Engineer: The target is the bacterial ribonuclease VapC: MTVFADSNVLVYAASGRPADAAKAVRARQIVREEKVVISFQVLQEFYANAVHPRKLALTRAQAAAYCRAWLAFPVAPLGAGTFVRTLETAMRYRISHWDAAILAAALESGCRIVYSEDLNHGQDYGGVRVENPFRSS

The starting minibinder is: MSESEKIYAELEEKLRKVVEIMYEKSGGDPNAAVLEVAEEYGVTSAYLYFFVNRYIVELERASQ

Analyst: All structures and outcomes here are computed predictions, untested by experiment.

Engineer: What happens if the binder takes valine in place of Ala46, methionine in place of Tyr47, tyrosine in place of Phe50 and alanine in place of Arg54?

Analyst: The predicted effect is strongly negative, and no reliable complex emerges. Originally, Phe50 nestles among the target's Ala13, Arg28, Tyr66 and Trp70. A hydroxyl may suit that largely hydrophobic pocket poorly, but any of these mutations could be responsible.

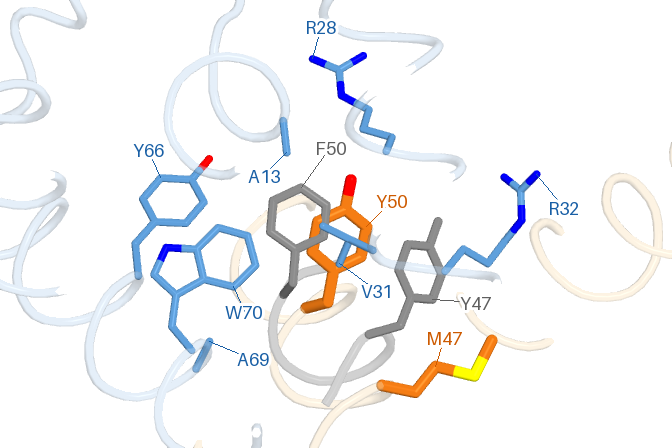
Tyrosine in place of Phe50 and methionine in place of Tyr47, overlaid on the earlier pose, with old side chains gray, new ones orange and target residues, including Val31 and Trp70, blue. The close-ups each come from a single predicted structure, whose polar contacts are dashed; a bond that most other predictions lack is treated as absent in the text.

Engineer: What about aspartate in place of Tyr8, tryptophan in place of Ala46, valine in place of Phe50 and glutamine in place of Arg54?

Analyst: That underperforms badly in silico, leaving the binder's placement uncertain. Ala46 normally lies against the target's Ala72 and Phe73, where tryptophan may not fit, while valine could underfill Phe50's pocket.

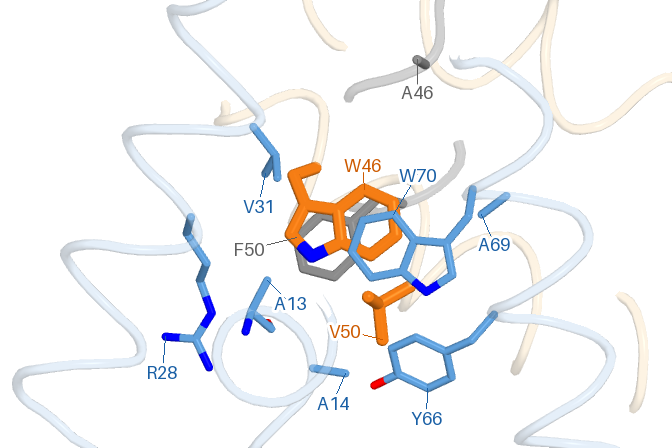
Valine in place of Phe50 and tryptophan in place of Ala46, with target Val31, Tyr66 and Trp70.

Engineer: And tryptophan in place of Tyr8, aspartate in place of Glu12, tyrosine in place of Phe50 and phenylalanine in place of Arg61?

Analyst: This step is predicted to impair binding severely, with no dependable pose. Phenylalanine cannot reproduce Arg61's hydrogen bonds to the target backbone at Leu56 and Ala57, though its share of the damage is unknown.

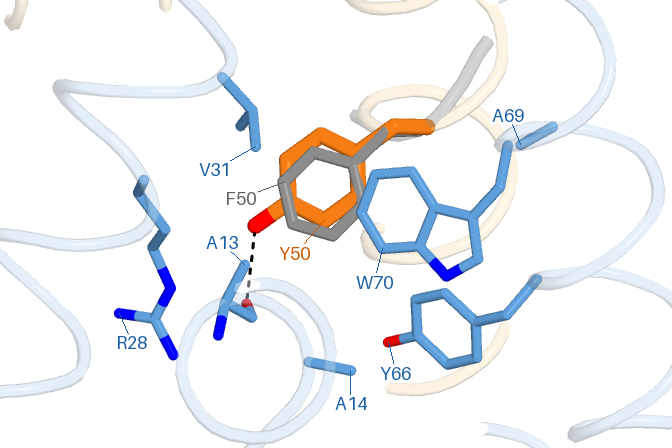
Tyrosine in place of Phe50, with target Ala13, Tyr66 and Trp70.

Engineer: Next come asparagine in place of Tyr8, leucine in place of Ala46, and lysine in place of both Glu60 and Arg61.

Analyst: The predicted effect is sharply negative, and the docking is uncertain. Asparagine may lose Tyr8's packing against target Arg32, and leucine may crowd target Ala72 and Phe73.

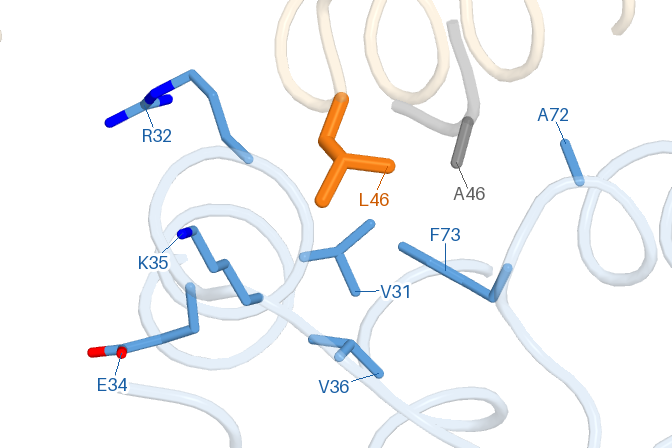
Leucine in place of Ala46, overlaid on the earlier pose near target Ala72 and Phe73.

Engineer: How about tryptophan in place of Phe50 and glutamate in place of Val57?

Analyst: In silico, the pair greatly underperforms and finds no convincing pose. Tryptophan may overfill the pocket, while glutamate puts a charge where Val57 rests against target Gln62 and Tyr66.

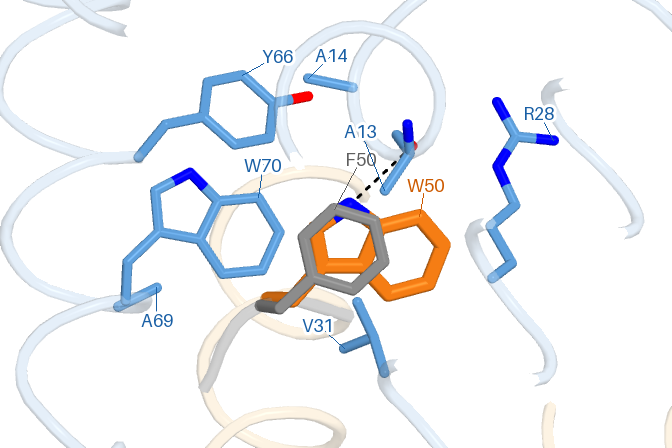
Tryptophan in place of Phe50, with target Arg28, Tyr66 and Trp70.

Engineer: And leucine in place of Tyr49 with asparagine in place of Arg54?

Analyst: This is predicted to improve binding and becomes the incumbent, the design that further mutations build on. Arg54 sits near the target's Arg28, also positive; asparagine removes that likely repulsion and hydrogen-bonds to target Tyr66. Leu49 keeps contact with target Ala69 but gives up Ala72. Either mutation could carry the gain.

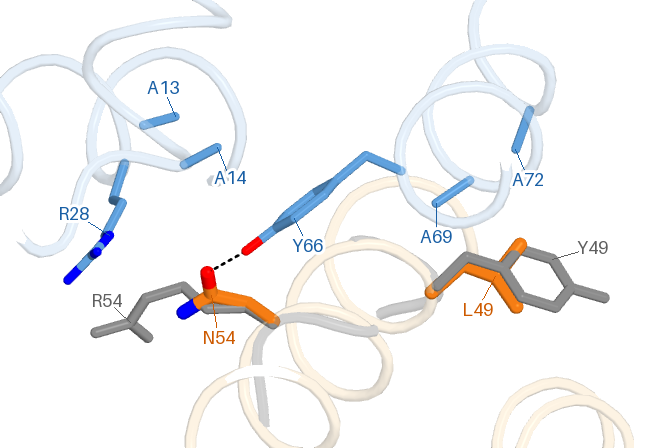
Asparagine in place of Arg54 and leucine in place of Tyr49, with target Arg28, Tyr66 and Ala69.

Engineer: What does lysine in place of Ile21 do?

Analyst: The predicted effect is about neutral, so the incumbent stays. Neither side chain consistently touches the target, although binder Asn53 picks up contact with target Tyr66.

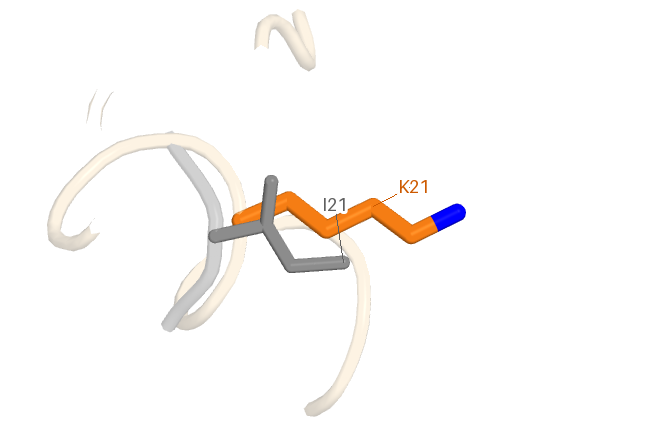
Lysine in place of Ile21, with no target residue nearby.

Engineer: And asparagine in place of Ala9?

Analyst: It is predicted to impair binding greatly, with no reliable pose. Ala9 has no steady contact with the target, so contacts don't explain this.

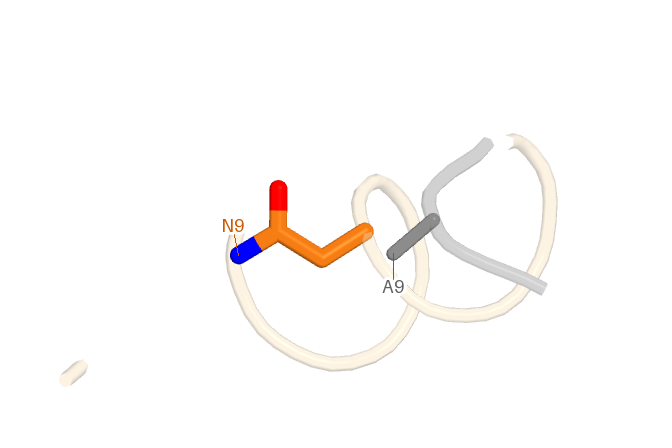
Asparagine in place of Ala9, overlaid on the earlier pose with no target residue nearby.

Engineer: Suppose asparagine in place of Ala9 comes with arginine in place of Glu24, glutamate in place of Ser26 and valine in place of Asn53?

Analyst: That combination outperforms the incumbent in silico, and all four carry forward. Only Val53 steadily touches the target, adding Tyr66 to the existing Ala65 contact, plausibly a good hydrophobic match. Binder Asn31 gains hydrogen bonds to the target backbone at Ala61 and Ala65, while binder Arg61 loses its backbone bonds and Asn54 its packing against target Tyr66. No mutation can take sole credit, and why Asn9 is now tolerated is unclear.

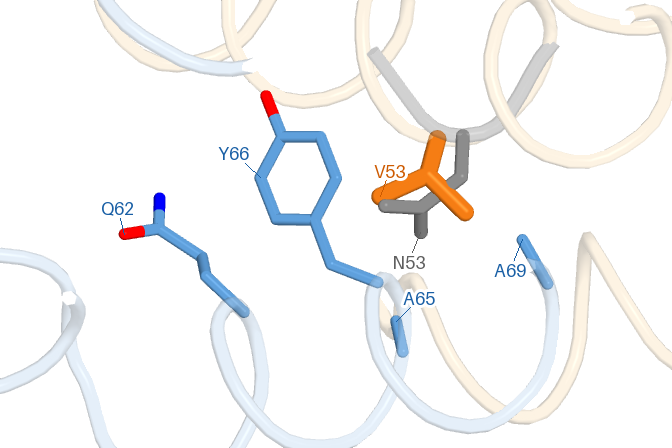
Valine in place of Asn53, with target Ala65 and Tyr66.

Engineer: Next are phenylalanine in place of Tyr8, isoleucine in place of Thr44, arginine in place of Tyr47 and alanine in place of Val57.

Analyst: Their predicted effect is strongly negative, without a trustworthy complex. Tyr47 lies against target Val31 and Arg32, where another arginine could be repelled, and alanine may sacrifice Val57's packing.

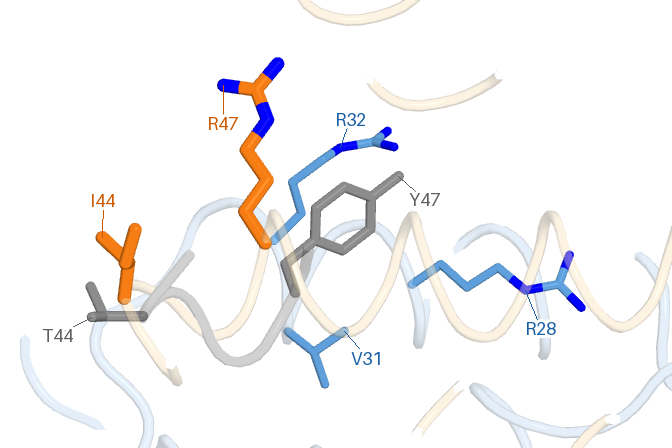
Isoleucine in place of Thr44 and arginine in place of Tyr47, with target Arg28, Val31 and Arg32.

Engineer: What about isoleucine in place of Tyr47?

Analyst: It underperforms by a wide margin in silico. Isoleucine still touches target Arg32 but loses Val31, suggesting that the ring's reach matters. Binder Asn31 also stops packing against target Ala65.

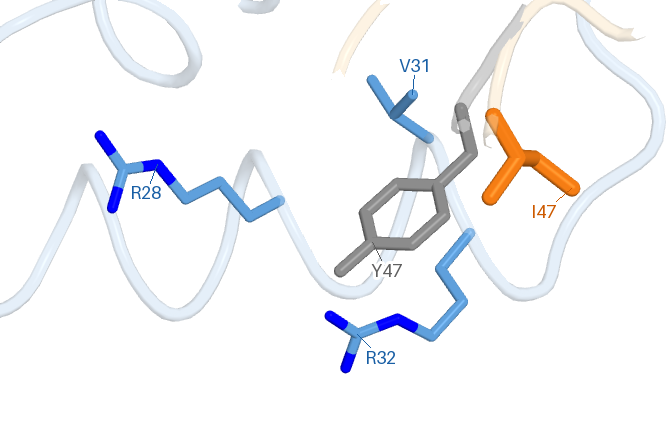
Isoleucine in place of Tyr47, with target Val31 and Arg32.

Engineer: And glutamate in place of Asn54?

Analyst: This step is predicted to impair binding severely, leaving the pose unresolved. Despite the target's positive Arg28 nearby, glutamate may be too long to reproduce the hydrogen bond to target Tyr66.

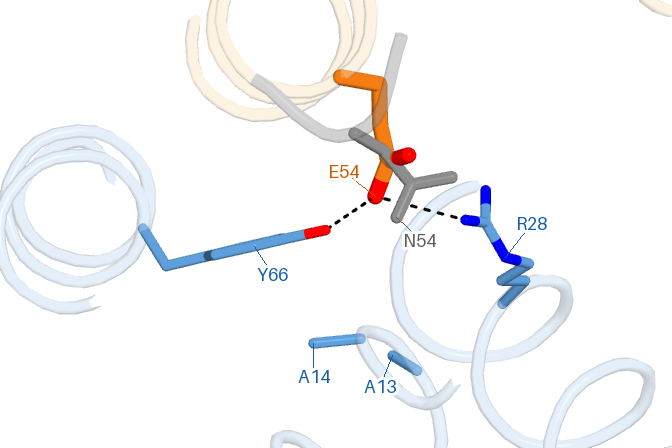
Glutamate in place of Asn54, with target Arg28 and Tyr66.

Engineer: How do methionine in place of Leu35 and glutamine in place of Asn54 fare?

Analyst: They greatly underperform in silico. Glutamine touches target Tyr66 without the hydrogen bond, again suggesting that length matters, though methionine also loses a glancing contact with target Arg68. Binder Asn31 lets go of target Ala61 and Ala65, while binder Arg61 regains its bond to target Leu56.

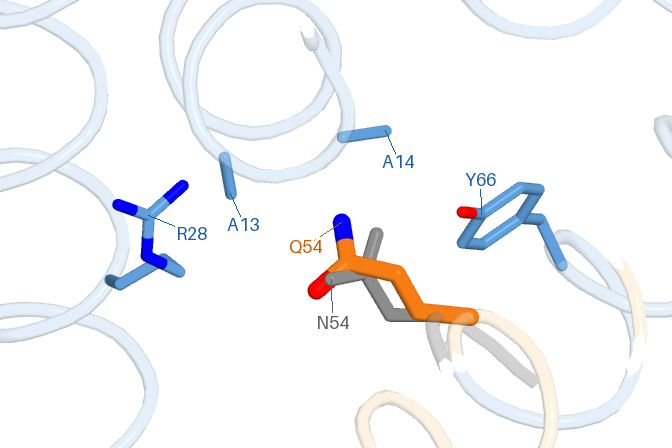
Glutamine in place of Asn54, with target Arg28 and Tyr66.

Engineer: What about aspartate in place of Glu60?

Analyst: The predicted effect is positive, making this the incumbent. Both acids hydrogen-bond to target Gln62, so contacts don't explain the gain; perhaps the shorter chain is easier to hold in position.

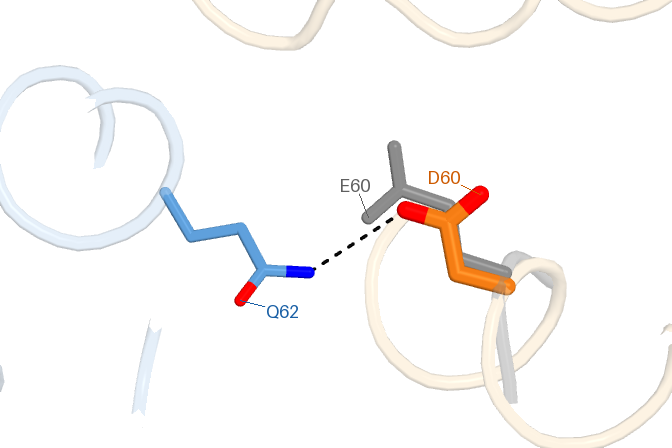
Aspartate in place of Glu60, with target Gln62.

Engineer: And alanine in place of Val34?

Analyst: That is predicted to impair binding. Valine leans against target Arg68, and alanine loses the contact, presumably because it is too short.

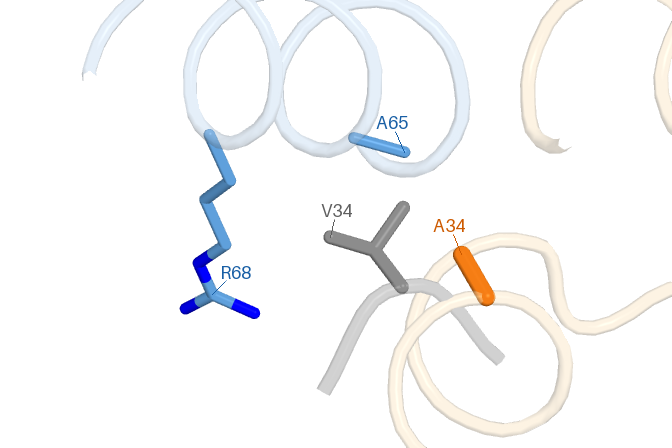
Alanine in place of Val34, with target Ala65 and Arg68.

Engineer: What does phenylalanine in place of Tyr8 do by itself?

Analyst: Its predicted effect is strongly negative. The pose shifts, and the ring moves from target Arg32 to Arg28. Binder Pro30 loses target Gln62 and Ala65, and binder Asn31 its bond to target Ala61. The hydroxyl may therefore help set the binder's orientation.

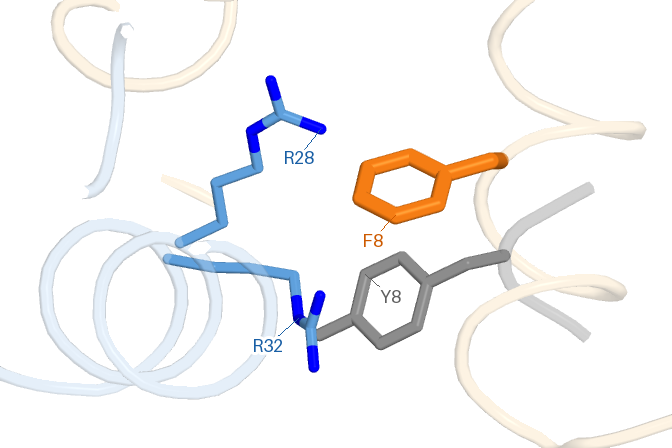
Phenylalanine in place of Tyr8, with the old binder overlaid on the new pose near target Arg28 and Arg32.

Engineer: Which design comes out best overall?

Analyst: The incumbent with Asn9, Arg24, Glu26, Leu49, Val53, Asn54 and Asp60 far outperforms the start in silico and has a confidently predicted interface: MSESEKIYNELEEKLRKVVEIMYRKEGGDPNAAVLEVAEEYGVTSAYLLFFVVNYIVELDRASQ

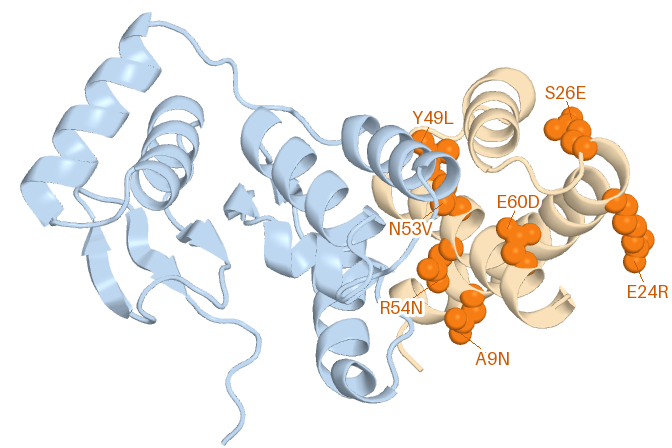
The final complex, with the target pale blue, the binder pale orange and mutated side chains as orange spheres.

Engineer: So what does this target want from a binder?

Analyst: The predictions favor a closely fitted, mostly hydrophobic face on the binder's third helix. Phe50 fills the pocket by target Tyr66 and Trp70, small Ala46 meets target Ala72 and Phe73, and Tyr47 spans target Val31 and Arg32. Leu49, Val53 and Val57 lay aliphatic side chains along the target helix from Gln62 to Ala69.

Short polar side chains are favored alongside: Asn54 bonding to target Tyr66, and Asp60 to target Gln62. From the binder's other helices, Tyr8 rests on target Arg32, while Pro30, Asn31 and Val34 engage the target from Ala61 to Arg68.

The predictions disfavor removing Tyr8's hydroxyl or Tyr47's ring, shrinking Val34, and putting longer or charged residues at binder position 54. Enlarging Ala46 or replacing Phe50 also looks risky, though that evidence comes only from combined mutations.